# Tuning an antibody Fv against a Streptomyces hexosaminidase

The starting design is an antibody Fv set against N-acetyl-beta-hexosaminidase from Streptomyces spectabilis, whose sequence here may cover just one domain.

Target: MDVHALRSALRASGVPDGYHWIEGVHEPVPTPPDFVYLRGDGQGAWEVGTYERGAWQPLARGLDEAEACRRMLRLLT

Starting design: VH: EVQLVESGGGLVQPGGSLRLSCAASGFTANAYPTHWVRQAPGKGLEWVAAIKVYTGTTYYADSVKGRFTISADTSKNTAYLQMNSLRAEDTAVYYCSRPVPGDDSVVWGQGTLVTVSS VL: DIQMTQSPSSLSASVGDRVTITCRASQDVRDYLAWYQQKPGKAPKLLIYSATSLQSGVPSRFSGSRSGTDFTLTISSLQPEDFATYYCQQFKSYPDTFGQGTKVEIK

The predicted pose of the binder on its target:
């Protein structure tokens, strides 16, 4: 699963656009107050975490894309 | 269409307990925070509690902390507010609210009345 | 806790009037502010989210604005269905406090 397939799966599952954030694919504006995010870590790996009222809080780092997508999907479905 | 239905309100004596339910229909995802908001007769809105199901994290207003417990059962698409040690000042209409799937809106239930009286 | 000071507590207005309601946050809430309308015996209805964004299905006569910690709801031309109580709510920091409400009445 890649980030584009993840976006499609989250929408199909009814996850509101304001409750997920996927770097380069779906970055809602204005920034919602609370969401689960998937972003690159700057070293070719991925990070899944929560954003709460201005704070980015990693739950898992160093993931490949497929594992990061599976984790985010599991959290939100 | 997404709908929320509160239930479990009623008349109870001070010191008593009630459990409110917030049943969601039209979607079953567990991604949504659920909030409880109450309104005493003739008064304004007061935020009471929230649960973020995807992390299990709970939050409470100081006025209810230690007495109320918010929880969720995702298999039933239902959130709960367990209210213990009830006081007269807890008398209110209790609403639940959740975000609308695929939208930036918020859905509210119709409210359930809790009356705490001797 | 963040206090939301809403004013006025009530106002009287005529159909067609421009109505302005303000909320002041006791500390910075960024744009994490919503405006709700509530009619007697009904649940609140979301009008404005993120301080300035008009909710889908809400008439364009409603608008929200922000200047620092001061937030304003404006109804550009009051209609008969707009007589209600209005609340602001911050969701920057738990607890997600509401303003005291503003009752808009027929003059």
């Amino acid at each position: 699963m890649d980030v584009h397939a993840l976006r499609s799966a989250l929408r199909a599952s009814g996850v509101p656009d304001g409750y997920h954030w996927i770097e380069g694919v779906h970055e809602p504006v204005p920034t919602p107050p609370d969401f689960v995010y998937l972003r690159g870590d700057g070293q070719g790996a991925w990070e899944v975490g929560t954003y709460e009222r201005g704070a980015w809080q990693p739950l898992a780092r160093g993931l490949d894309e497929a594992e990061a997508c599976r984790r985010m999907l599991r959290l939100l479905t | 269409e997404v709908q929320l239905v509160e239930s479990g309100g009623g008349l109870v004596q001070p010191g008593g307990s009630l459990r409110l339910s917030c049943a969601a229909s039209g979607f079953t995802a567990n991604a949504y925070p659920t909030h409880w908001v109450r309104q005493a007769p003739g008064k304004g809105l007061e935020w009471v509690a929230a649960i973020k199901v995807y992390t299990g994290t709970t939050y409470y207003a100081d006025s209810v902390k230690g007495r109320f417990t918010i929880s969720a059962d995702t298999s039933k698409n239902t959130a709960y507010l367990q209210m213990n040690s009830l006081r007269a000042e807890d008398t209110a209409v209790y609403y639940c609210s959740r975000p609308v799937p695929g939208d930036d809106s918020v859905v509210w239930g119709q409210g359930t009345l809790v009356t705490v009286s001797s | 806790d963040i206090q939301m000071t809403q004013s006025p507590s009530s106002l009287s207005a005529s159909v067609g009037d421009r109505v302005t309601i303000t909320c002041r946050a006791s500390q910075d809430v960024r744009d994490y502010l919503a405006w709700y309308q509530q009619k007697p015996g009904k649940a609140p209805k979301l009008l404005i989210y993120s301080a300035t964004s008009l909710q889908s299905g809400v008439p364009s006569r409603f608008s929200g604005s922000r200047s620092g910690t001061d937030f304003t709801l404006t109804i550009s031309s009051l209609q008969p269905e707009d007589f209600a109580t209005y609340y602001c709510q911050q969701f920057k920091s738990y607890p997600d406090t509401f303003g005291q409400g503003t009752k808009v009445e027929i003059k």

All structures and binding effects are computed, with outcomes judged by a model's score for the interface rather than by experiment. Numbering runs sequentially along each chain. Binder residues are marked VH or VL, and unmarked residues belong to the target.

At the start, VH Ala31, Tyr32, Pro33, Pro99 and Pro101 cover the target's Gly14, Val15, Pro16, Tyr19 and Leu76. CDR-H2 faces the target's strands, where VH Lys52 forms salt bridges with Asp34 and Glu52. VL Arg30 and Tyr32 hydrogen-bond to Tyr51, while VL Phe91, Tyr94 and Asp96 gather around Arg53.

## 1. VL R30Y and VL S53E

What happens when CDR-L1 trades an arginine for tyrosine and CDR-L2 gains a glutamate? The design is far inferior by the score, so the starting design stays.

VL Arg30 had hydrogen-bonded to Tyr51, and VL Ser53 had only grazed Pro30. The model cannot place the new complex reliably, so neither swap can be singled out.

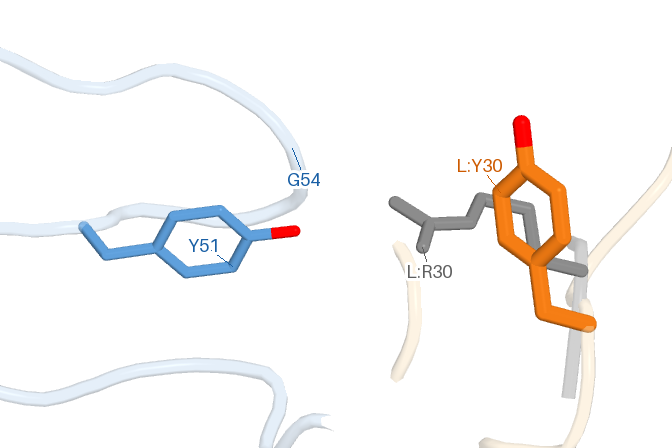
VL R30Y near target Tyr51 and Gly54, with the old side chain gray, the new one orange and target residues blue. Throughout, dashed lines are the polar contacts of just the one model drawn; the text counts only contacts that most of the models share.

## 2. VH P33L

How does leucine compare with this CDR-H1 proline? It is probably a poorer predicted binder and is set aside.

VH Pro33 rests against Tyr19, whereas the leucine design has no dependable pose. Proline both restrains a loop and packs well on aromatic rings, and either role might matter here.

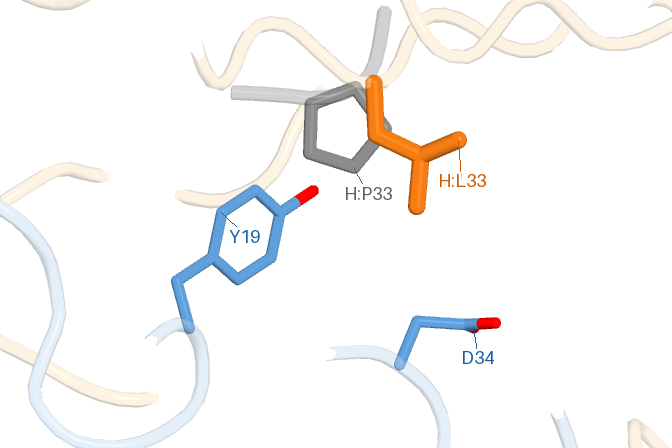
VH P33L near target Tyr19 and Asp34.

## 3. VH A29I and VL F91Y

What comes of a larger CDR-H1 side chain and an added hydroxyl in CDR-L3? The modelled interaction gets much stronger, and this becomes the best design so far, carrying both swaps forward.

VH Ala29 had brushed Ser13 and Leu76, but VH Ile29 makes no consistent target contact. VL Tyr91 repeats phenylalanine's packing on Pro33 and backbone hydrogen bond to Arg53. Elsewhere, VL Tyr49 meets Pro30, while VH Tyr32 loses its bond to Gly14 and VH Pro99 leaves Tyr19. These contacts do not explain so large a gain.

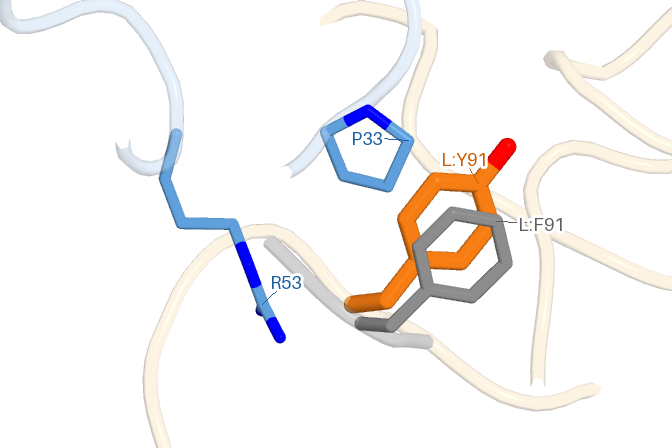
VL F91Y near target Pro33 and Arg53.

## 4. VH N30D and VH S105R

What is the effect of adding an acid to CDR-H1 and a base to CDR-H3? The result is a much poorer predicted binder, and design 3 stands.

VH Asn30 had hydrogen-bonded to the backbone of Thr77, while aspartate, lacking a side-chain donor, only skims Leu75 and Thr77. VH Ser105 had packed on Pro16, but arginine bonds to the Gly14 backbone instead. Either lost contact could be costly.

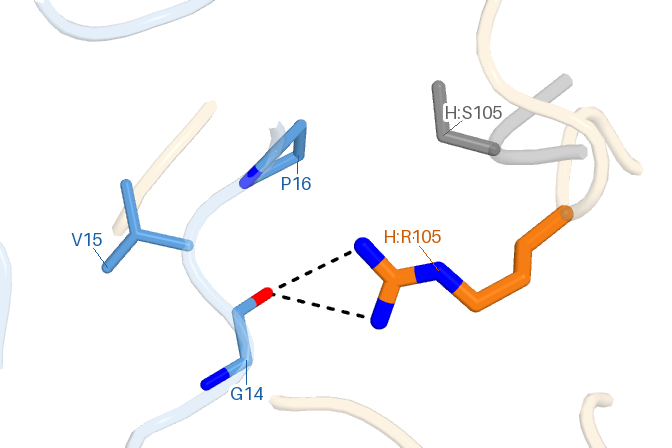
VH S105R near target Gly14, Val15 and Pro16, with the old binder laid onto the new pose.

## 5. VH Y54K and VL S93N

How does the Fv fare with lysine in CDR-H2 and asparagine in CDR-L3? The modelled interaction gets weaker, so both swaps are dropped.

VH Tyr54 had covered Val36 and Thr50. Lysine lies against Leu75 instead, and VH Lys52 stops packing on Asp34. VL position 93 hardly reaches Arg53 with either residue. Losing a ring from a largely nonpolar patch is the likelier cause, though it is not tested alone.

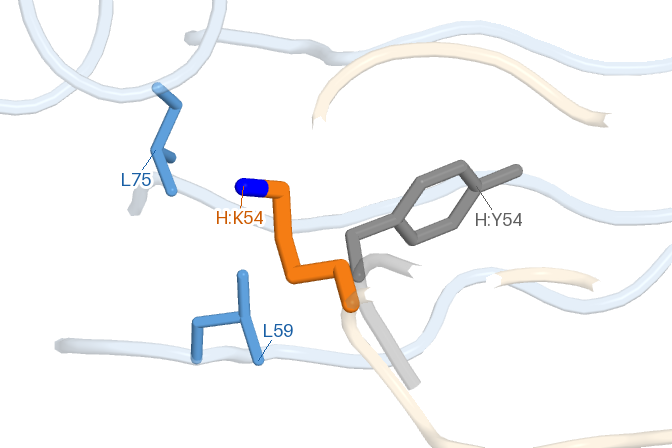
VH Y54K near target Leu59 and Leu75, with the old binder laid onto the new pose.

## 6. VH P33T and VH P101I

What follows from replacing two prolines with branched residues? By the score, this design is far inferior to design 3.

VH Thr33 still packs on Tyr19, and VH position 101 moves from the target's Pro33 to Gly18 and Tyr19. Since both sites keep contacts, lost loop rigidity is a plausible explanation. It would also fit the leucine result at VH position 33.

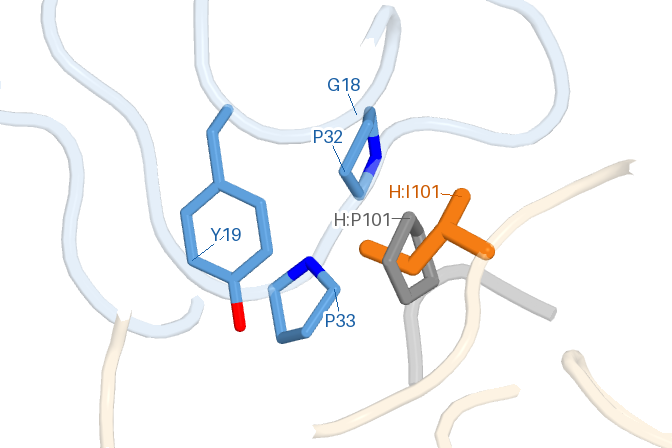
VH P101I near target Gly18, Tyr19, Pro32 and Pro33.

## 7. VL S50V and VL Y94A

What if CDR-L2 gains a valine while a CDR-L3 tyrosine shrinks to alanine? The modelled interaction gets much weaker, and design 3 remains in place.

VL Val50 touches Pro30 just as serine did. VL Tyr94, however, had both packed against Arg53 and hydrogen-bonded to it, and alanine has no lasting target contact. Several VH contacts also rearrange. Uncovering Arg53 probably contributes, although the paired swap leaves this unproven.

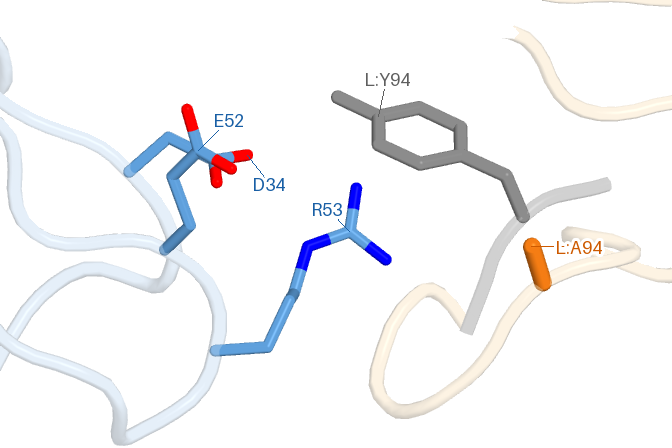
VL Y94A near target Asp34, Glu52 and Arg53.

## 8. VH K52R

Does it matter which basic residue faces the target's acids? Arginine gives a better predicted binder, and the swap joins the best design so far.

VH Lys52 had packed on Asp34 and paired with both Asp34 and Glu52. VH Arg52 keeps the Asp34 salt bridge, packs on Thr50 and Glu52, and hydrogen-bonds to Tyr19 and the backbones of Phe35 and Tyr51. Its flat guanidinium group donates hydrogen bonds in several directions, which likely suits this pocket. Nearby, VH Tyr54 shifts from Val36 to Leu59.

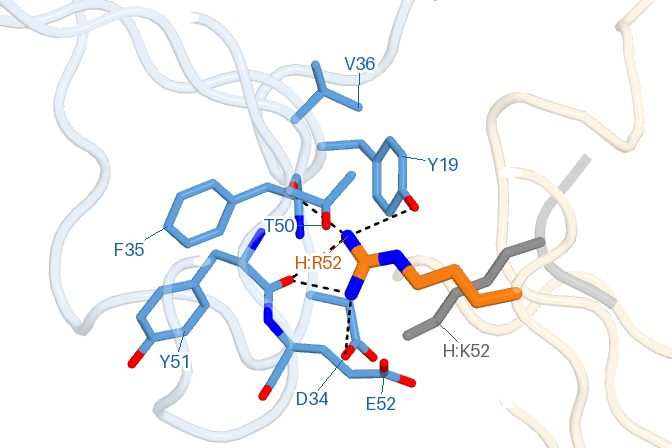
VH K52R among target Tyr19, Asp34, Phe35, Val36, Thr50, Tyr51 and Glu52.

## 9. VH S105L

How does leucine do beside the target's Pro16? It is far inferior by the score, so design 8 is retained.

VH Ser105 packs on Pro16, whereas leucine merely grazes Gly14. VH Asp103 picks up contacts with Pro16 and Asp17, evidently without compensating. The larger side chain may not fit where serine sits.

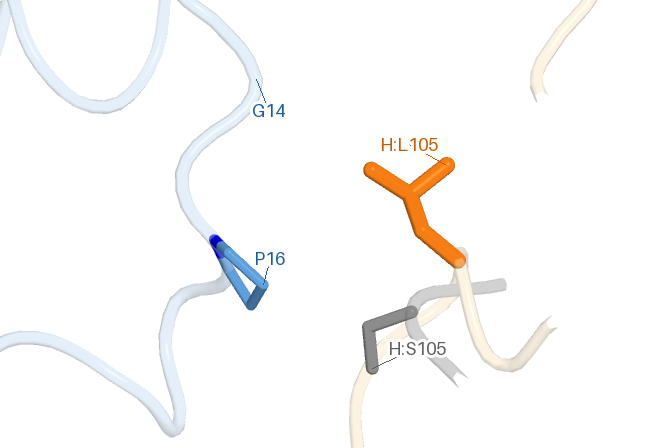
VH S105L near target Gly14 and Pro16.

## 10. VH S105W

What about tryptophan at the same position? This is a much poorer predicted binder than design 8.

The indole keeps serine's contact with Pro16 and adds Gly14, but VH Arg52 loses its bonds to the Phe35 and Tyr51 backbones, and VH Ala31 leaves Leu76. Local bulk seems to disturb the fit across the interface.

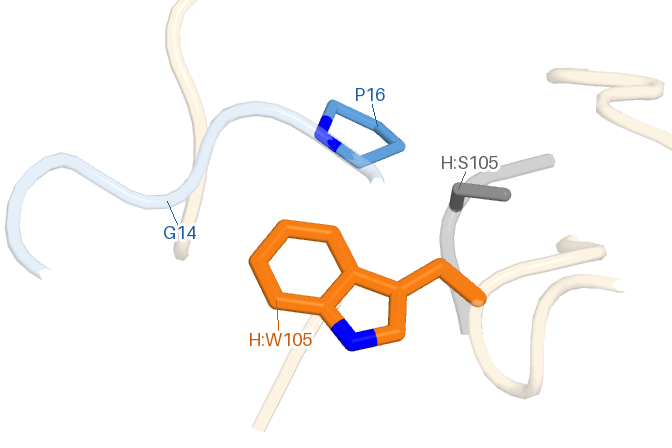
VH S105W near target Gly14 and Pro16.

## 11. VH S105E

And how does glutamate behave there? The modelled interaction gets weaker, and serine stays.

Glutamate gives up the Pro16 contact and finds no regular partner. Basic, aliphatic, aromatic and acidic replacements have all lowered the score, though arginine came with a second swap. All are larger than serine, suggesting that size is the shared problem.

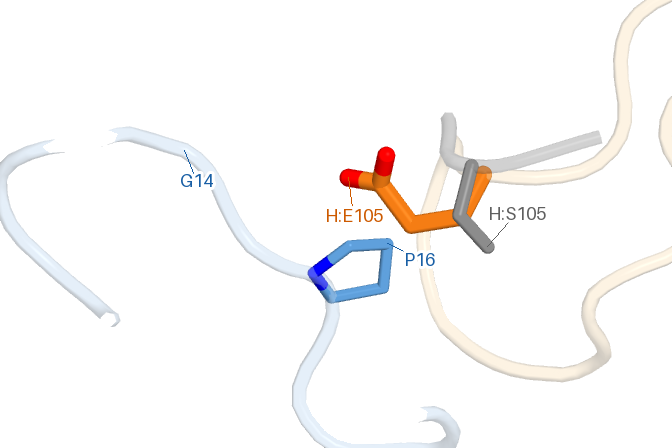
VH S105E near target Gly14 and Pro16.

## 12. VH Y32F

What does removing this CDR-H1 hydroxyl do? The score is about level, and design 8 remains the best design so far.

Both rings pack on Pro16 and Tyr19, so the hydroxyl appears dispensable in this setting. VH Arg52 loses its two backbone bonds, while VH Asp103 moves away from the like-charged Asp17. These changes may offset each other.

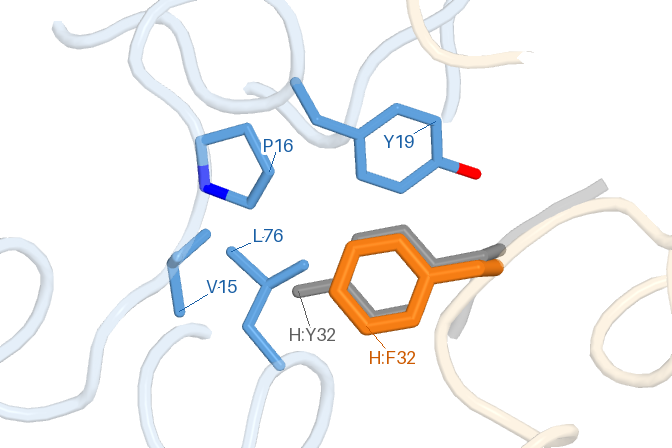
VH Y32F near target Val15, Pro16, Tyr19 and Leu76.

## 13. VH T55V and VL Y94E

What results from a nonpolar residue in CDR-H2 and an acid facing Arg53? The design is far inferior by the score, and neither swap is kept.

VH Thr55 had packed on Thr50, but valine scarcely touches Thr50 or Glu52. VL Glu94 replaces tyrosine's packing on Arg53 with a salt bridge. Meanwhile, VH Arg52 loses its backbone bonds and lies near the like-charged Arg53. The new ion pair evidently cannot offset these changes, whichever swap causes them.

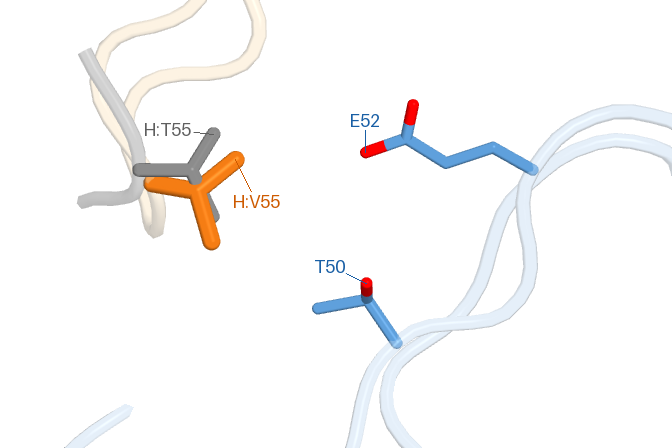
VH T55V near target Thr50 and Glu52, with the old binder laid onto the new pose.

## 14. VH Y59R and VL Y91F

What happens with arginine near Glu52 and phenylalanine restored in CDR-L3? Predicted binding is essentially unchanged, so design 8 stands.

VH Tyr59 had packed on Glu52, which arginine barely reaches despite its opposite charge. VL Phe91 retains the backbone bond to Arg53 but loses contact with Pro33. This hints that VH A29I mattered in design 3, although the two swaps here could mask each other.

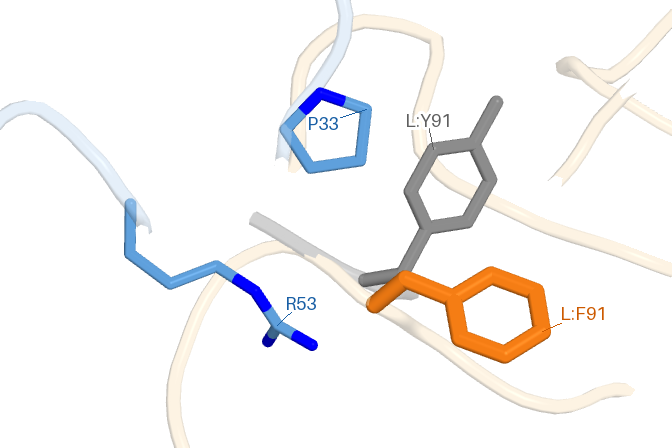
VL Y91F near target Pro33 and Arg53.

## 15. VH A31V

How does valine compare with this CDR-H1 alanine? It makes a poorer predicted binder and is not adopted.

VH Ala31 packs on Leu76 and hydrogen-bonds through its backbone to Tyr19. Valine loses that bond and only brushes Val36, Leu75 and Leu76. Its branch may hold the loop away from the surface.

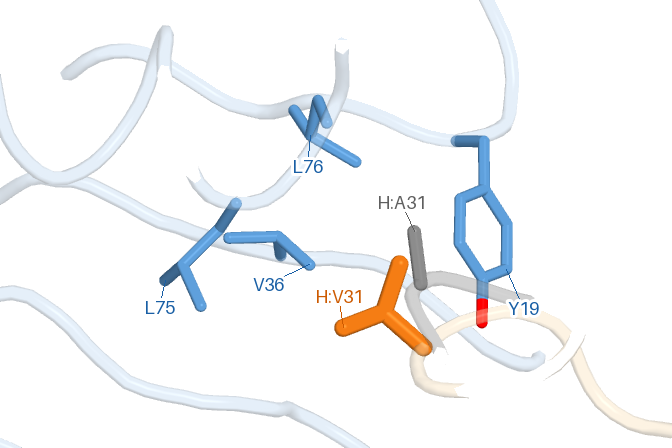
VH A31V near target Tyr19, Val36, Leu75 and Leu76.

## 16. VH T55S

What does trimming a methyl group from this threonine do? The design is superior by the score, and the swap is kept.

VH Ser55 preserves threonine's packing on Thr50 and adds a hydrogen bond to Glu52, which VH Thr57 now touches too. Removing the methyl probably frees the hydroxyl to face the carboxylate. Valine, tried in design 13, could offer no such bond.

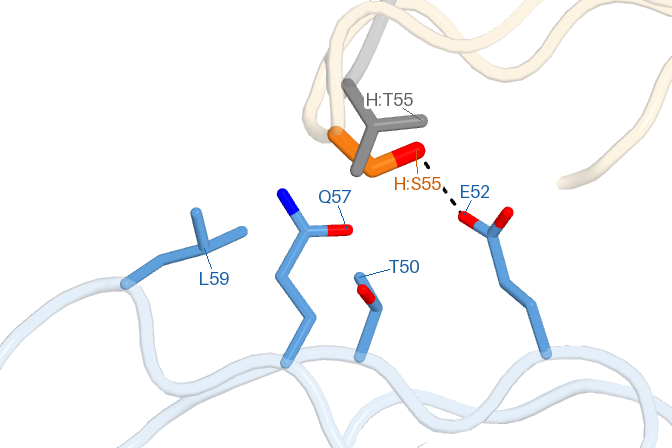
VH T55S near target Thr50, Glu52, Gln57 and Leu59.

## What the target favors

Design 16 is the overall best, combining VH A29I, K52R and T55S with VL F91Y. It is a far better predicted binder than the start, with a confidently modelled interface.

Final design: VH: EVQLVESGGGLVQPGGSLRLSCAASGFTINAYPTHWVRQAPGKGLEWVAAIRVYSGTTYYADSVKGRFTISADTSKNTAYLQMNSLRAEDTAVYYCSRPVPGDDSVVWGQGTLVTVSS VL: DIQMTQSPSSLSASVGDRVTITCRASQDVRDYLAWYQQKPGKAPKLLIYSATSLQSGVPSRFSGSRSGTDFTLTISSLQPEDFATYYCQQYKSYPDTFGQGTKVEIK

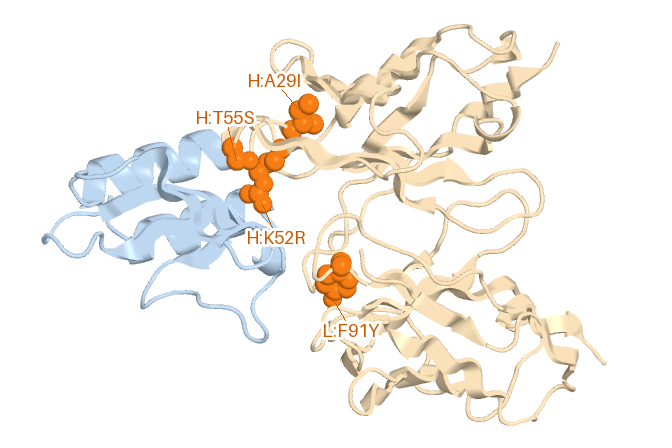
The whole final complex, with the target pale blue, the binder pale orange and side chains that differ from the start as orange spheres.

The predictions favor hydrogen-bond donors facing the target's acidic strands. VH Arg52 packs on Asp34, pairs with Glu52 and bonds to the Phe35 and Tyr51 backbones, while VH Ser55, Thr57 and Tyr59 also bond to Glu52. Arg53 is held by the VL Tyr94 ring, the VL Asp96 carboxylate and the VL Tyr91 backbone.

Around Pro16, Tyr19 and the target's leucines, the model prefers small residues at VH 31 and 105 and accepts either tyrosine or phenylalanine at VH 32. Mostly from paired swaps, it also supports keeping VH Ile29, Pro33, Tyr54 and Pro101.

The changes to avoid are added bulk at VH 31 or 105 and, less certainly, loss of those loop prolines or of the rings at VH 54 and VL 94, even in exchange for a salt bridge.